The site on this target is hard to satisfy with one kind of chemistry. Two aromatic rings and a short greasy loop invite nonpolar side chains, yet lysines and an arginine sit among them, and a neighboring helix offers mostly polar groups and a glycine. A binder has to bury grease without stranding charge, and to find polar partners where the surface is polar. The target is an Hpt domain-containing protein from Eubacteriales; Hpt domains relay phosphoryl groups through a histidine in bacterial signaling. The binder is a 65-residue minibinder. Every structure and every outcome described here was computed, and nothing was measured in the laboratory.

Target sequence: MTLQECYEKLGGDYGAVSSRLPSEKFIQKYVLKFAEDKTMELLESSFEGGNFDEAFRAAHTIKGMCQNLSFARLEKSSSALTEALRGGRSPEAPELLQRVREDYELTADTIKEYKSGL

Starting binder sequence: GLSKEESERLIEIIREILKNDPAMKEPELRAAAEKALEAAKTGDPKADEAYEDFLNALNDYKNSQ

Structure prediction before any mutation:
């Protein structure tokens, strides 16, 4: 699959990232780097363990990476979770975490498929 | 390091941001963008890192608004 097809499948905005980053090789480098990042594991473990300050920082980090890469679908879900964890755990946070998990799995699985064709 | 073509494209991108993005009114963001621009113009092998630093700072600013 092409990088543009990867973006379409994961719900990203290839036009936006192409206007922000200087080449397809540059975009590819950071897309593959996202797949190696461990912040989602930190988000899961900190949320499960009740460390909501750390969970907030992890969600905020995922949101920032999505903004740089224009991963619009995961950006939206991670942004909602970030707000639900700001200053403590709100009642809707578990539901929003499930949405982040689903969007993250889609994103990571799509990047793995893209990588396997390289 | 960036290729010559990537550096030229990055220069265009940063100049567009400096001209059009309202966040560039913030002196620290403008300084970071200008640092990345200079690195791209001079062929600095760390130009990509300088640009990444700028993007992270820009995100932090926009997320705080």
């Amino acid at each position: 699959m092409t990088l543009q097809e990867c973006y379409e499948k994961l719900g990203g905005d290839y036009g936006a990232v192409s206007s922000r980053l200087p080449s397809e090789k540059f975009i590819q480098k950071y897309v593959l780097k996202f797949a190696e990042d461990k912040t989602m594991e930190l988000l899961e473990s900190s949320f499960e363990g009740g460390n909501f300050d750390e969970a907030f920082r992890a969600a905020h980090t995922i949101k920032g990476m999505c903004q740089n890469l224009s991963f619009a679908r995961l950006e939206k879900s991670s942004s909602a979770l970030t707000e639900a964890l700001r200053g403590g755990r709100s009642p809707e946070a578990p539901e929003l975490l499930q949405r982040v998990r689903e969007d993250y799995e889609l994103t990571a699985d799509t990047i793995k498929e893209y990588k396997s064709g390289l | 390091g960036l290729s010559k073509e990537e550096s030229e494209r990055l220069i265009e991108i940063i100049r567009e941001i400096l001209k059009n993005d309202p966040a560039m009114k913030e002196p620290e963001l403008r300084a970071a963008a200008e640092k990345a621009l200079e690195a791209a113009k001079t062929g600095d092998p760390k130009a990509d890192e300088a640009y990444e630093d700028f993007l992270n700072a820009l995100n932090d600013y926009k997320n705080s608004q």

In the starting model, helices 1 and 3 of the binder did nearly all the work. From helix 1, E6 hydrogen-bonded to the target's S23 and packed on it, R9 packed on P22, and I13 lay against R20, L21 and P22. L2, in the loop before that helix, packed on F26. On helix 3, D48 packed on F26 and paired with the charge of K29, while E52 touched Y30, hydrogen-bonded to it and formed a salt bridge with K33. Y51 hydrogen-bonded to the backbone of R20, and L55 packed on the R20 side chain. Further along, N56 hydrogen-bonded to N68, N59 reached the backbone of G64 as well as Q67 and N68, and N63 met H60, K63 and Q67. This design was the first reference.

Trial 1 carried N59S, on helix 3. It came out level with the reference in the prediction, and the reference stayed. The asparagine had hydrogen-bonded to N68 and to the backbone of G64 and had packed on Q67; the serine only grazed those three residues. Serine is smaller, which probably explains the thinner contact, but the contacts don't show why so much could be lost at no computed cost.

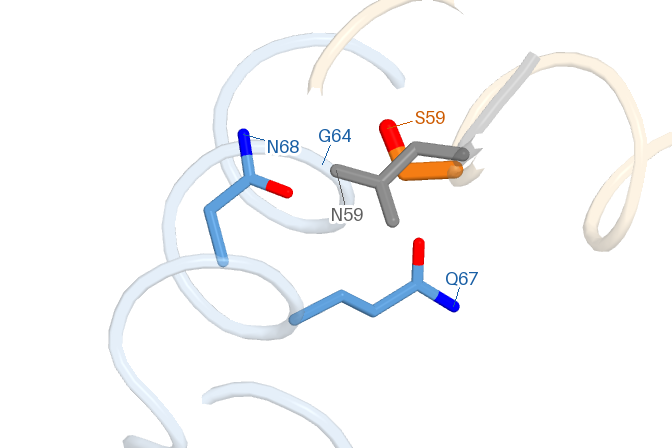
Close-up of N59S with the target's G64, Q67 and N68; the old side chain is gray, the new one orange and the target's residues blue. Dashes in these pictures mark polar contacts in a single prediction; some don't hold up in repeat predictions, and the text doesn't count them.

Trial 2 tested R9Q, on helix 1, and was computed to be unfavorable, so the reference was kept. Glutamine still packed on the target's P22, as arginine had. The recorded losses were elsewhere: N59 gave up its hydrogen bond to the backbone of G64, and N63 no longer packed on K63. The mutation removed a positive charge and shortened the side chain, but the local contact does not say why that mattered.

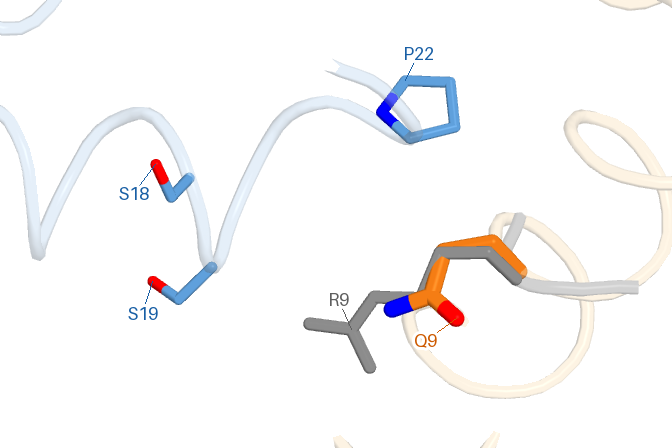
Close-up of R9Q with the target's S18, S19 and P22.

Trial 3 combined L10V/L55I/N56Q, one change on helix 1 and two on helix 3. Together they came out behind in the prediction and were not carried forward. V10 packed on P22, which L10 had only grazed. However, I55 lost the packing on R20, and Q56 lost the hydrogen bond to N68. E52 gained a salt bridge with K29 while D48 lost its own, so one acid seems to have replaced the other. The blame can't be divided among the three mutations.

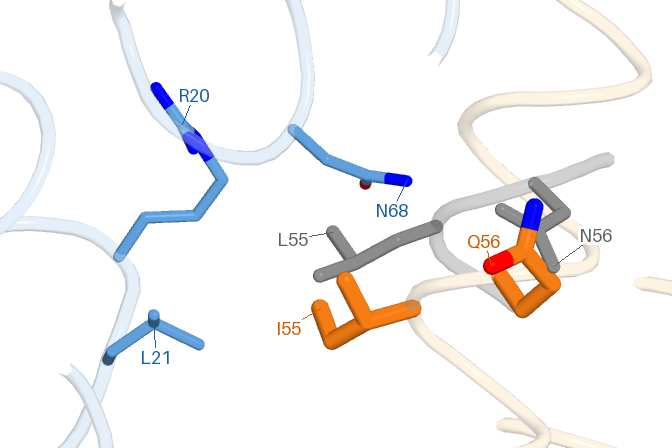
Close-up of L55I and N56Q with the target's R20, L21 and N68.

Trial 4 was L10M, a longer nonpolar side chain on helix 1. The prediction put it behind the reference, which remained in place. M10 reached both P22 and F26, more than L10 had managed, but the neighboring I13 lost its packing on R20 and L21. The extra length may have gained one greasy contact at the expense of another.

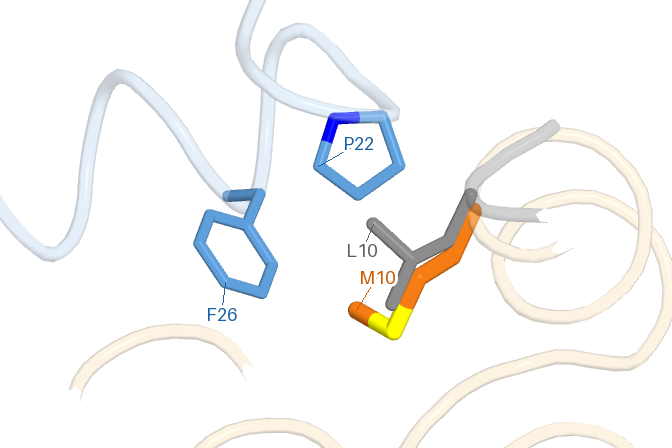
Close-up of L10M with the target's P22 and F26.

Trial 5 placed an aromatic ring on helix 3 with N59F, and this too was computed to be unfavorable; the reference did not change. F59 packed on R20 and N68, but the hydrogen bonds to N68 and to the backbone of G64 were gone. D48 also lost its salt bridge with K29, and L55 its packing on R20. A likely reason is that the bulky ring, which cannot hydrogen-bond through its side chain, suited this polar patch poorly.

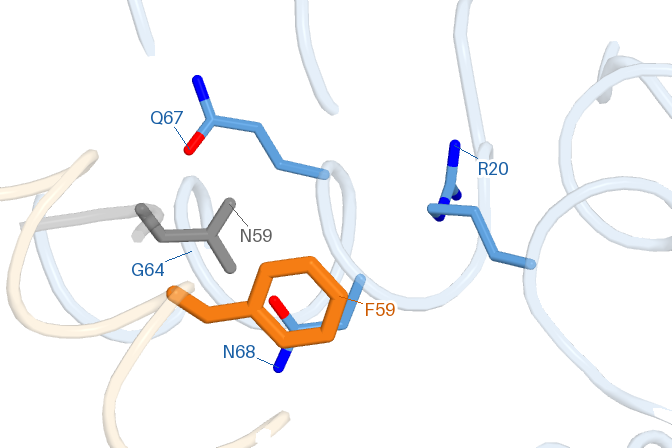
Close-up of N59F with the target's R20, G64, Q67 and N68.

Trial 6 joined E6L/L55A/N59Y, touching helix 1 once and helix 3 twice. It fell far behind in the prediction and was dropped. The variant could not be placed reliably on the target, so no new contacts can be described. At stake were E6's hydrogen bond to S23, L55's packing on R20 and N59's polar contacts with G64, Q67 and N68. All three positions changed at once, and the trial does not show which change did the harm.

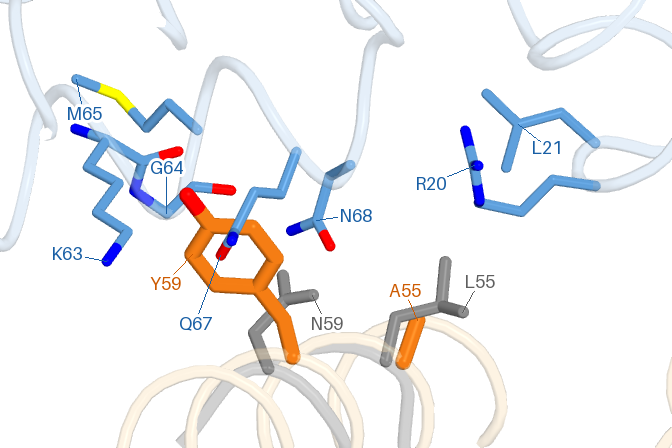
Close-up of N59Y and L55A, the variant laid onto the earlier design's pose, with the target's R20, L21, K63, G64, M65, Q67 and N68.

Trial 7 was Y51N, in the middle of helix 3, and it was computed to be strongly unfavorable. The reference was retained. Y51 had hydrogen-bonded to the backbone of R20, whereas the asparagine variant gave no trustworthy placement at the site. Asparagine is polar too, but it is much smaller and has no ring, so it probably could not stand in for tyrosine.

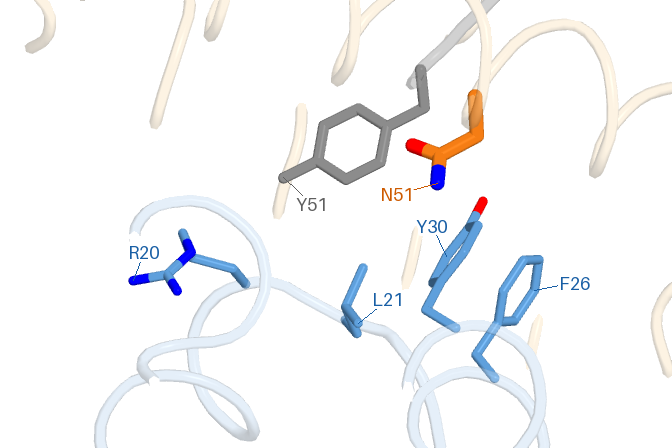
Close-up of Y51N with the target's R20, L21, F26 and Y30.

Trial 8 brought together E6Q/E52D/N63D, spread over helices 1 and 3. The set came out far behind in the prediction and went no further. Before the change, E6 bonded to S23, E52 to Y30 with a salt bridge to K33, and N63 to K63 and Q67. Afterward the model gave no dependable interface to compare. The three mutations altered charge or length at separate places, and none can be singled out.

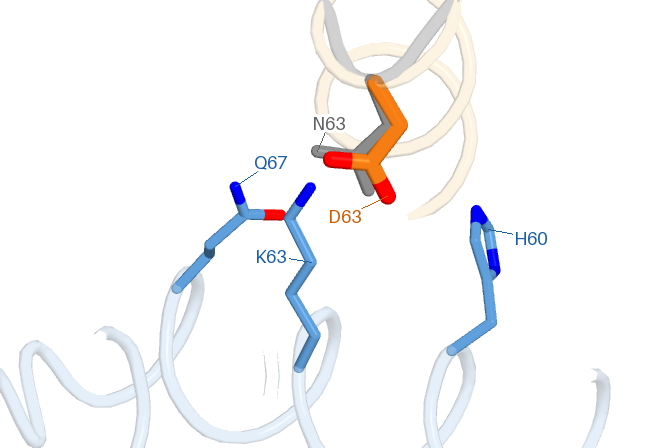
Close-up of N63D, the variant laid onto the earlier design's pose, with the target's H60, K63 and Q67.

Trial 9 took L55I alone, on helix 3. It was computed to be strongly unfavorable, and the reference held. L55 had packed on the target's R20; with isoleucine, no binding arrangement could be trusted. The two side chains are equally nonpolar and equal in size, so the difference may lie in isoleucine's branching close to the backbone. Oddly, the same mutation cost less in trial 3, in different company, and the contacts don't explain that.

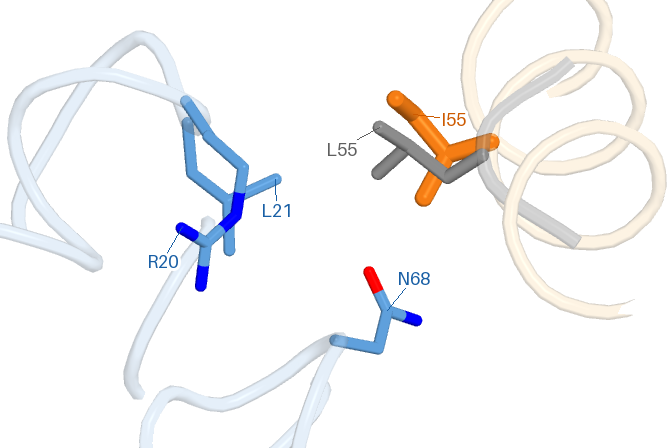
Close-up of L55I with the target's R20, L21 and N68.

Trial 10 returned to helix 3 with N59T, which came out ahead in the prediction and became the new reference. T59 kept a hydrogen bond to N68 and packed on G64, while giving up the bond to that glycine's backbone and the packing on Q67. Threonine combines a hydroxyl with a small methyl group, and that pairing plausibly suits a spot where a polar residue lies beside a glycine.

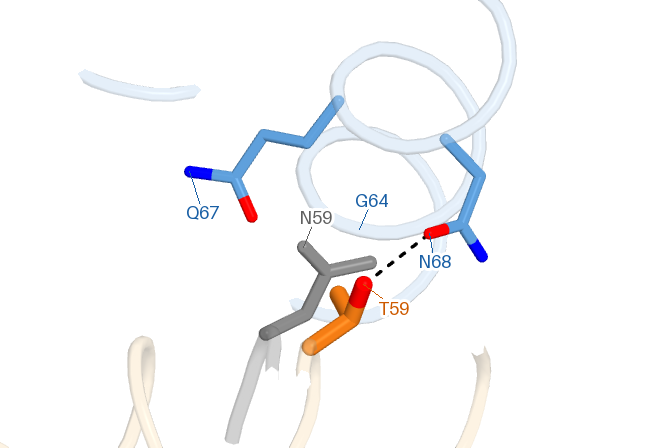
Close-up of N59T with the target's G64, Q67 and N68.

Trial 11 exchanged an acid for an aromatic on helix 1, E6Y, and was computed to be strongly unfavorable. The reference was unchanged. Y6 packed on P22 and S23, but the hydrogen bond to S23 disappeared. Losses spread beyond the position: L2 left F26, E52 lost its hydrogen bond to Y30, and L55 moved from R20 to Y30. The much larger ring may have disturbed how the binder settled.

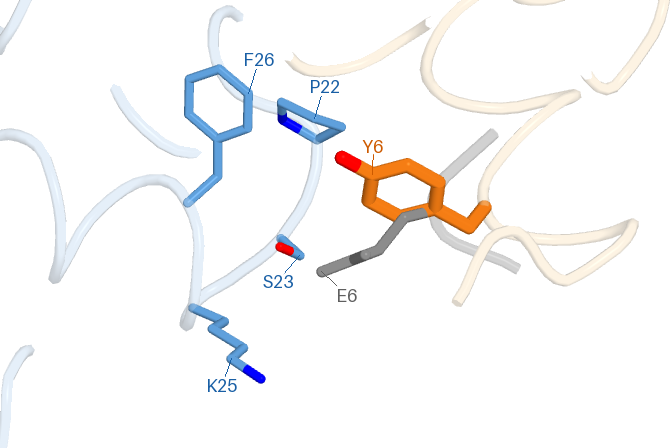
Close-up of E6Y with the target's P22, S23, K25 and F26.

Trial 12 made L55V on helix 3. It came out behind in the prediction and was set aside. Instead of packing on R20, as leucine had, V55 packed on N68. Valine is nonpolar but shorter, so it probably could not cover the arginine in the same way.

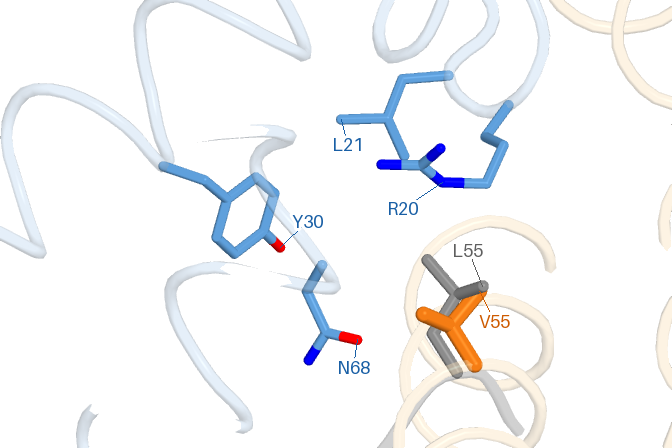
Close-up of L55V with the target's R20, L21, Y30 and N68.

Trial 13 put a small polar residue at the same place, L55S, and it was likewise computed to be unfavorable, leaving the reference as it was. S55 lost the packing on R20 and made only slight contact with N68. Serine offers little nonpolar surface, which fits the loss.

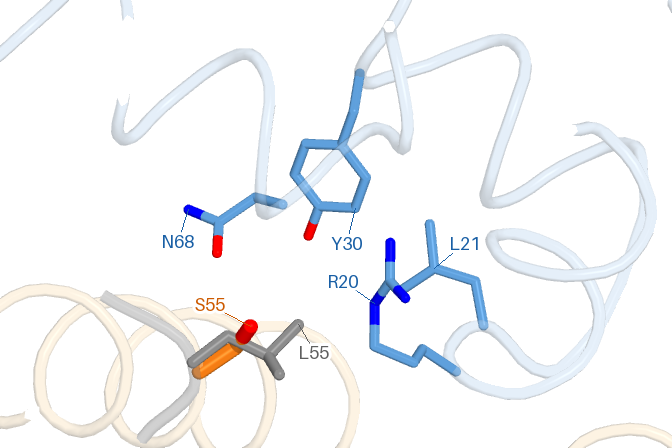
Close-up of L55S with the target's R20, L21, Y30 and N68.

Trial 14 replaced an acid with a nonpolar residue on helix 3, E52L. The mutation was computed to be favorable and was carried forward. In the reference of that moment, E52 packed on Y30, hydrogen-bonded to it and formed a salt bridge with K29. L52 gave up both polar interactions and packed on F26 and Y30 together; T59 also lost its packing on G64. Greasy contact with two aromatic rings probably outweighed the lost charge pairing.

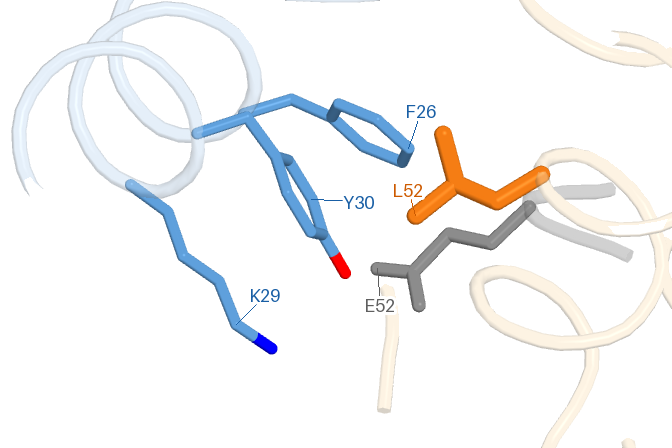
Close-up of E52L with the target's F26, K29 and Y30.

Trial 15 altered three acidic or exposed positions away from the target, E5A/E28S/E38N, on helices 1 and 2. The prediction placed it level with the reference, which stayed. None of the three glutamates had a steady target contact, and neither did their replacements. Little change is what one would expect from residues that don't touch the target.

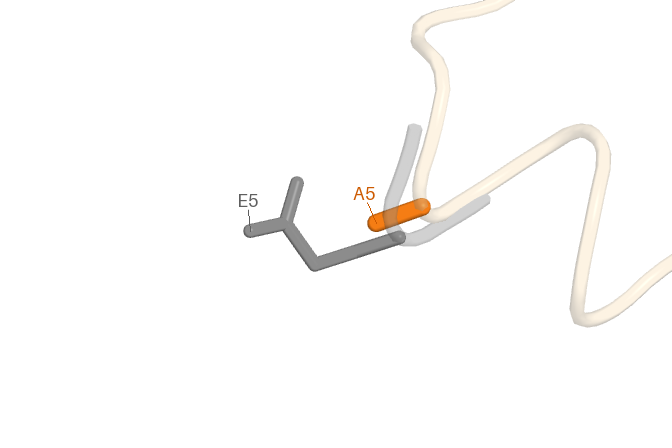
Close-up of E5A, where no target residue is close enough to be drawn.

Trial 16 set an aromatic near the end of helix 3, N63Y, and came out far behind in the prediction; the reference was kept. N63 had hydrogen-bonded to Q67. Y63 kept that bond, packed on K63 and Q67, and added a hydrogen bond to E75. On contacts alone it should have looked better, so they do not explain the result.

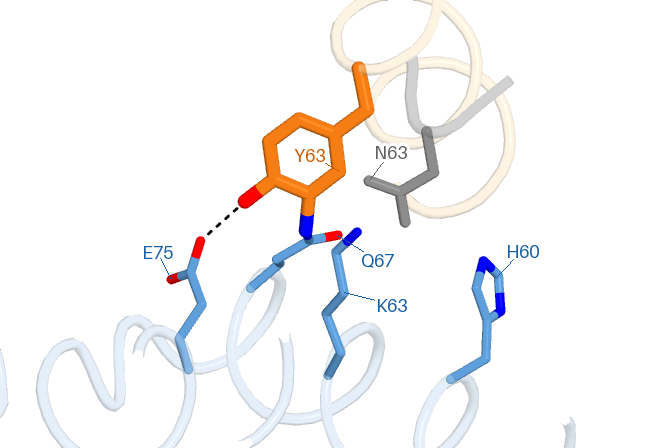
Close-up of N63Y with the target's H60, K63, Q67 and E75.

Trial 17 tested Y51E on helix 3 and was computed to be strongly unfavorable, so nothing was carried over. Tyrosine's hydrogen bond to the backbone of R20 was again what stood to be lost, and the glutamate variant had no reliable placement. As with asparagine, the replacement was polar but lacked the aromatic ring, which was probably part of what the position needed.

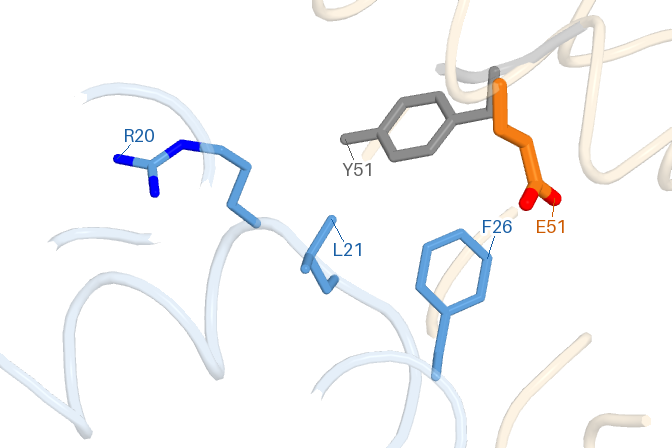
Close-up of Y51E, the variant laid onto the earlier design's pose, with the target's R20, L21 and F26.

Trial 18 combined E16G/L52M/N56S, the first on helix 1 and the others on helix 3. It came out far ahead in the prediction and became the reference. M52 packed on F26 and Y30 just as L52 had, and S56 kept the hydrogen bond to N68 that N56 had made. G16, like E16, had no steady target contact. D48 gained packing on Y30. The contacts changed little for so large a gain, and no single mutation can be credited.

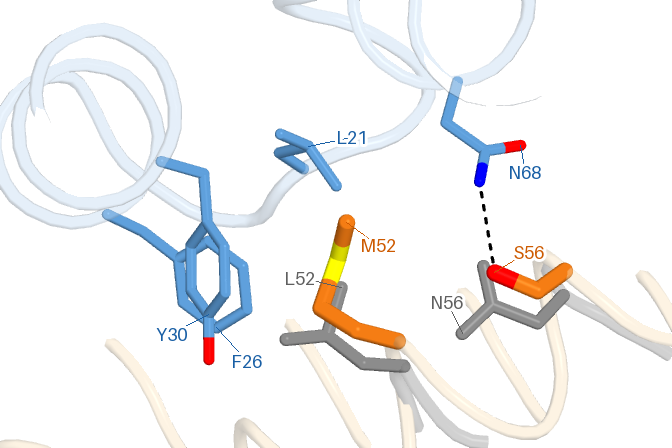
Close-up of L52M and N56S with the target's L21, F26, Y30 and N68.

Trial 19 was S56M on helix 3, computed to be neutral, and the reference stood. S56 had hydrogen-bonded to N68; M56 packed on G64 and M65 instead. L55 gained packing on N68, while T59 lost its hydrogen bond to N68 and its packing on Q67. New nonpolar contact seems to have roughly balanced the lost polar contact.

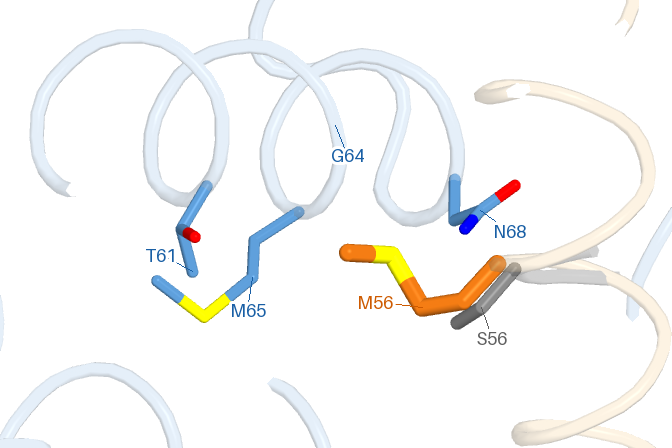
Close-up of S56M with the target's T61, G64, M65 and N68.

The overall best was therefore the design from trial 18, which differs from the start by E16G, E52M, N56S and N59T. It came out far ahead of the starting design in the prediction, with a confidently modeled interface.

Final binder sequence: GLSKEESERLIEIIRGILKNDPAMKEPELRAAAEKALEAAKTGDPKADEAYMDFLSALTDYKNSQ

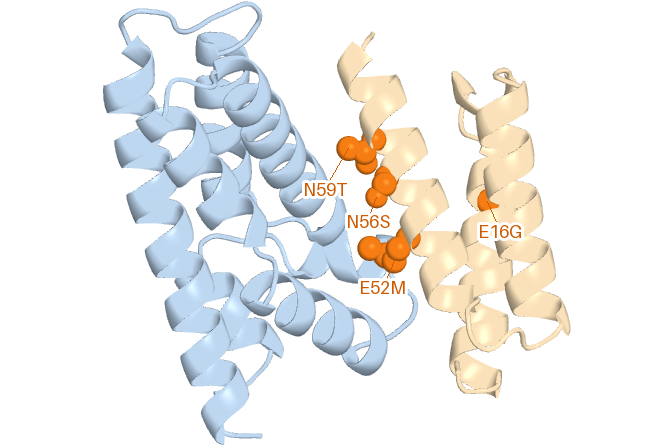
The whole final complex, with the target pale blue, the binder pale orange and the side chains that differ from the start shown as orange spheres.

What the predictions favor for this target is a binder that treats the site as distinct patches. Against F26 and Y30, position 52 should be nonpolar: leucine came out ahead of glutamate, and methionine kept the same packing within a favorable set. Nearby, D48 can answer the charge of K29, so position 52 need not.

Beside R20 the predictions favor keeping Y51 and L55. Neither asparagine nor glutamate replaced the tyrosine, and isoleucine, valine and serine each came out behind leucine when tried alone. Along the polar helix, position 59 favors a small side chain with a hydroxyl: threonine came out ahead, serine was neutral, and phenylalanine was unfavorable. Position 56 tolerates more, since serine and methionine came out level there, although the step from asparagine to serine was never tested alone.

On helix 1, E6 is best left to hydrogen-bond with S23; tyrosine was strongly unfavorable, while leucine and glutamine were tried only in losing combinations. R9 and L10 are also better kept against P22, as glutamine and methionine respectively came out behind. N63 should not become tyrosine, and the case against aspartate is weaker because it came with other mutations.

The broad caution is against large aromatic rings at positions 6, 59 and 63, and against judging a mutation by added contacts alone: M10 and Y63 both gained some and still came out behind. Positions that don't face the target, such as 5, 28 and 38, appear free to vary, at least in the one combination tried.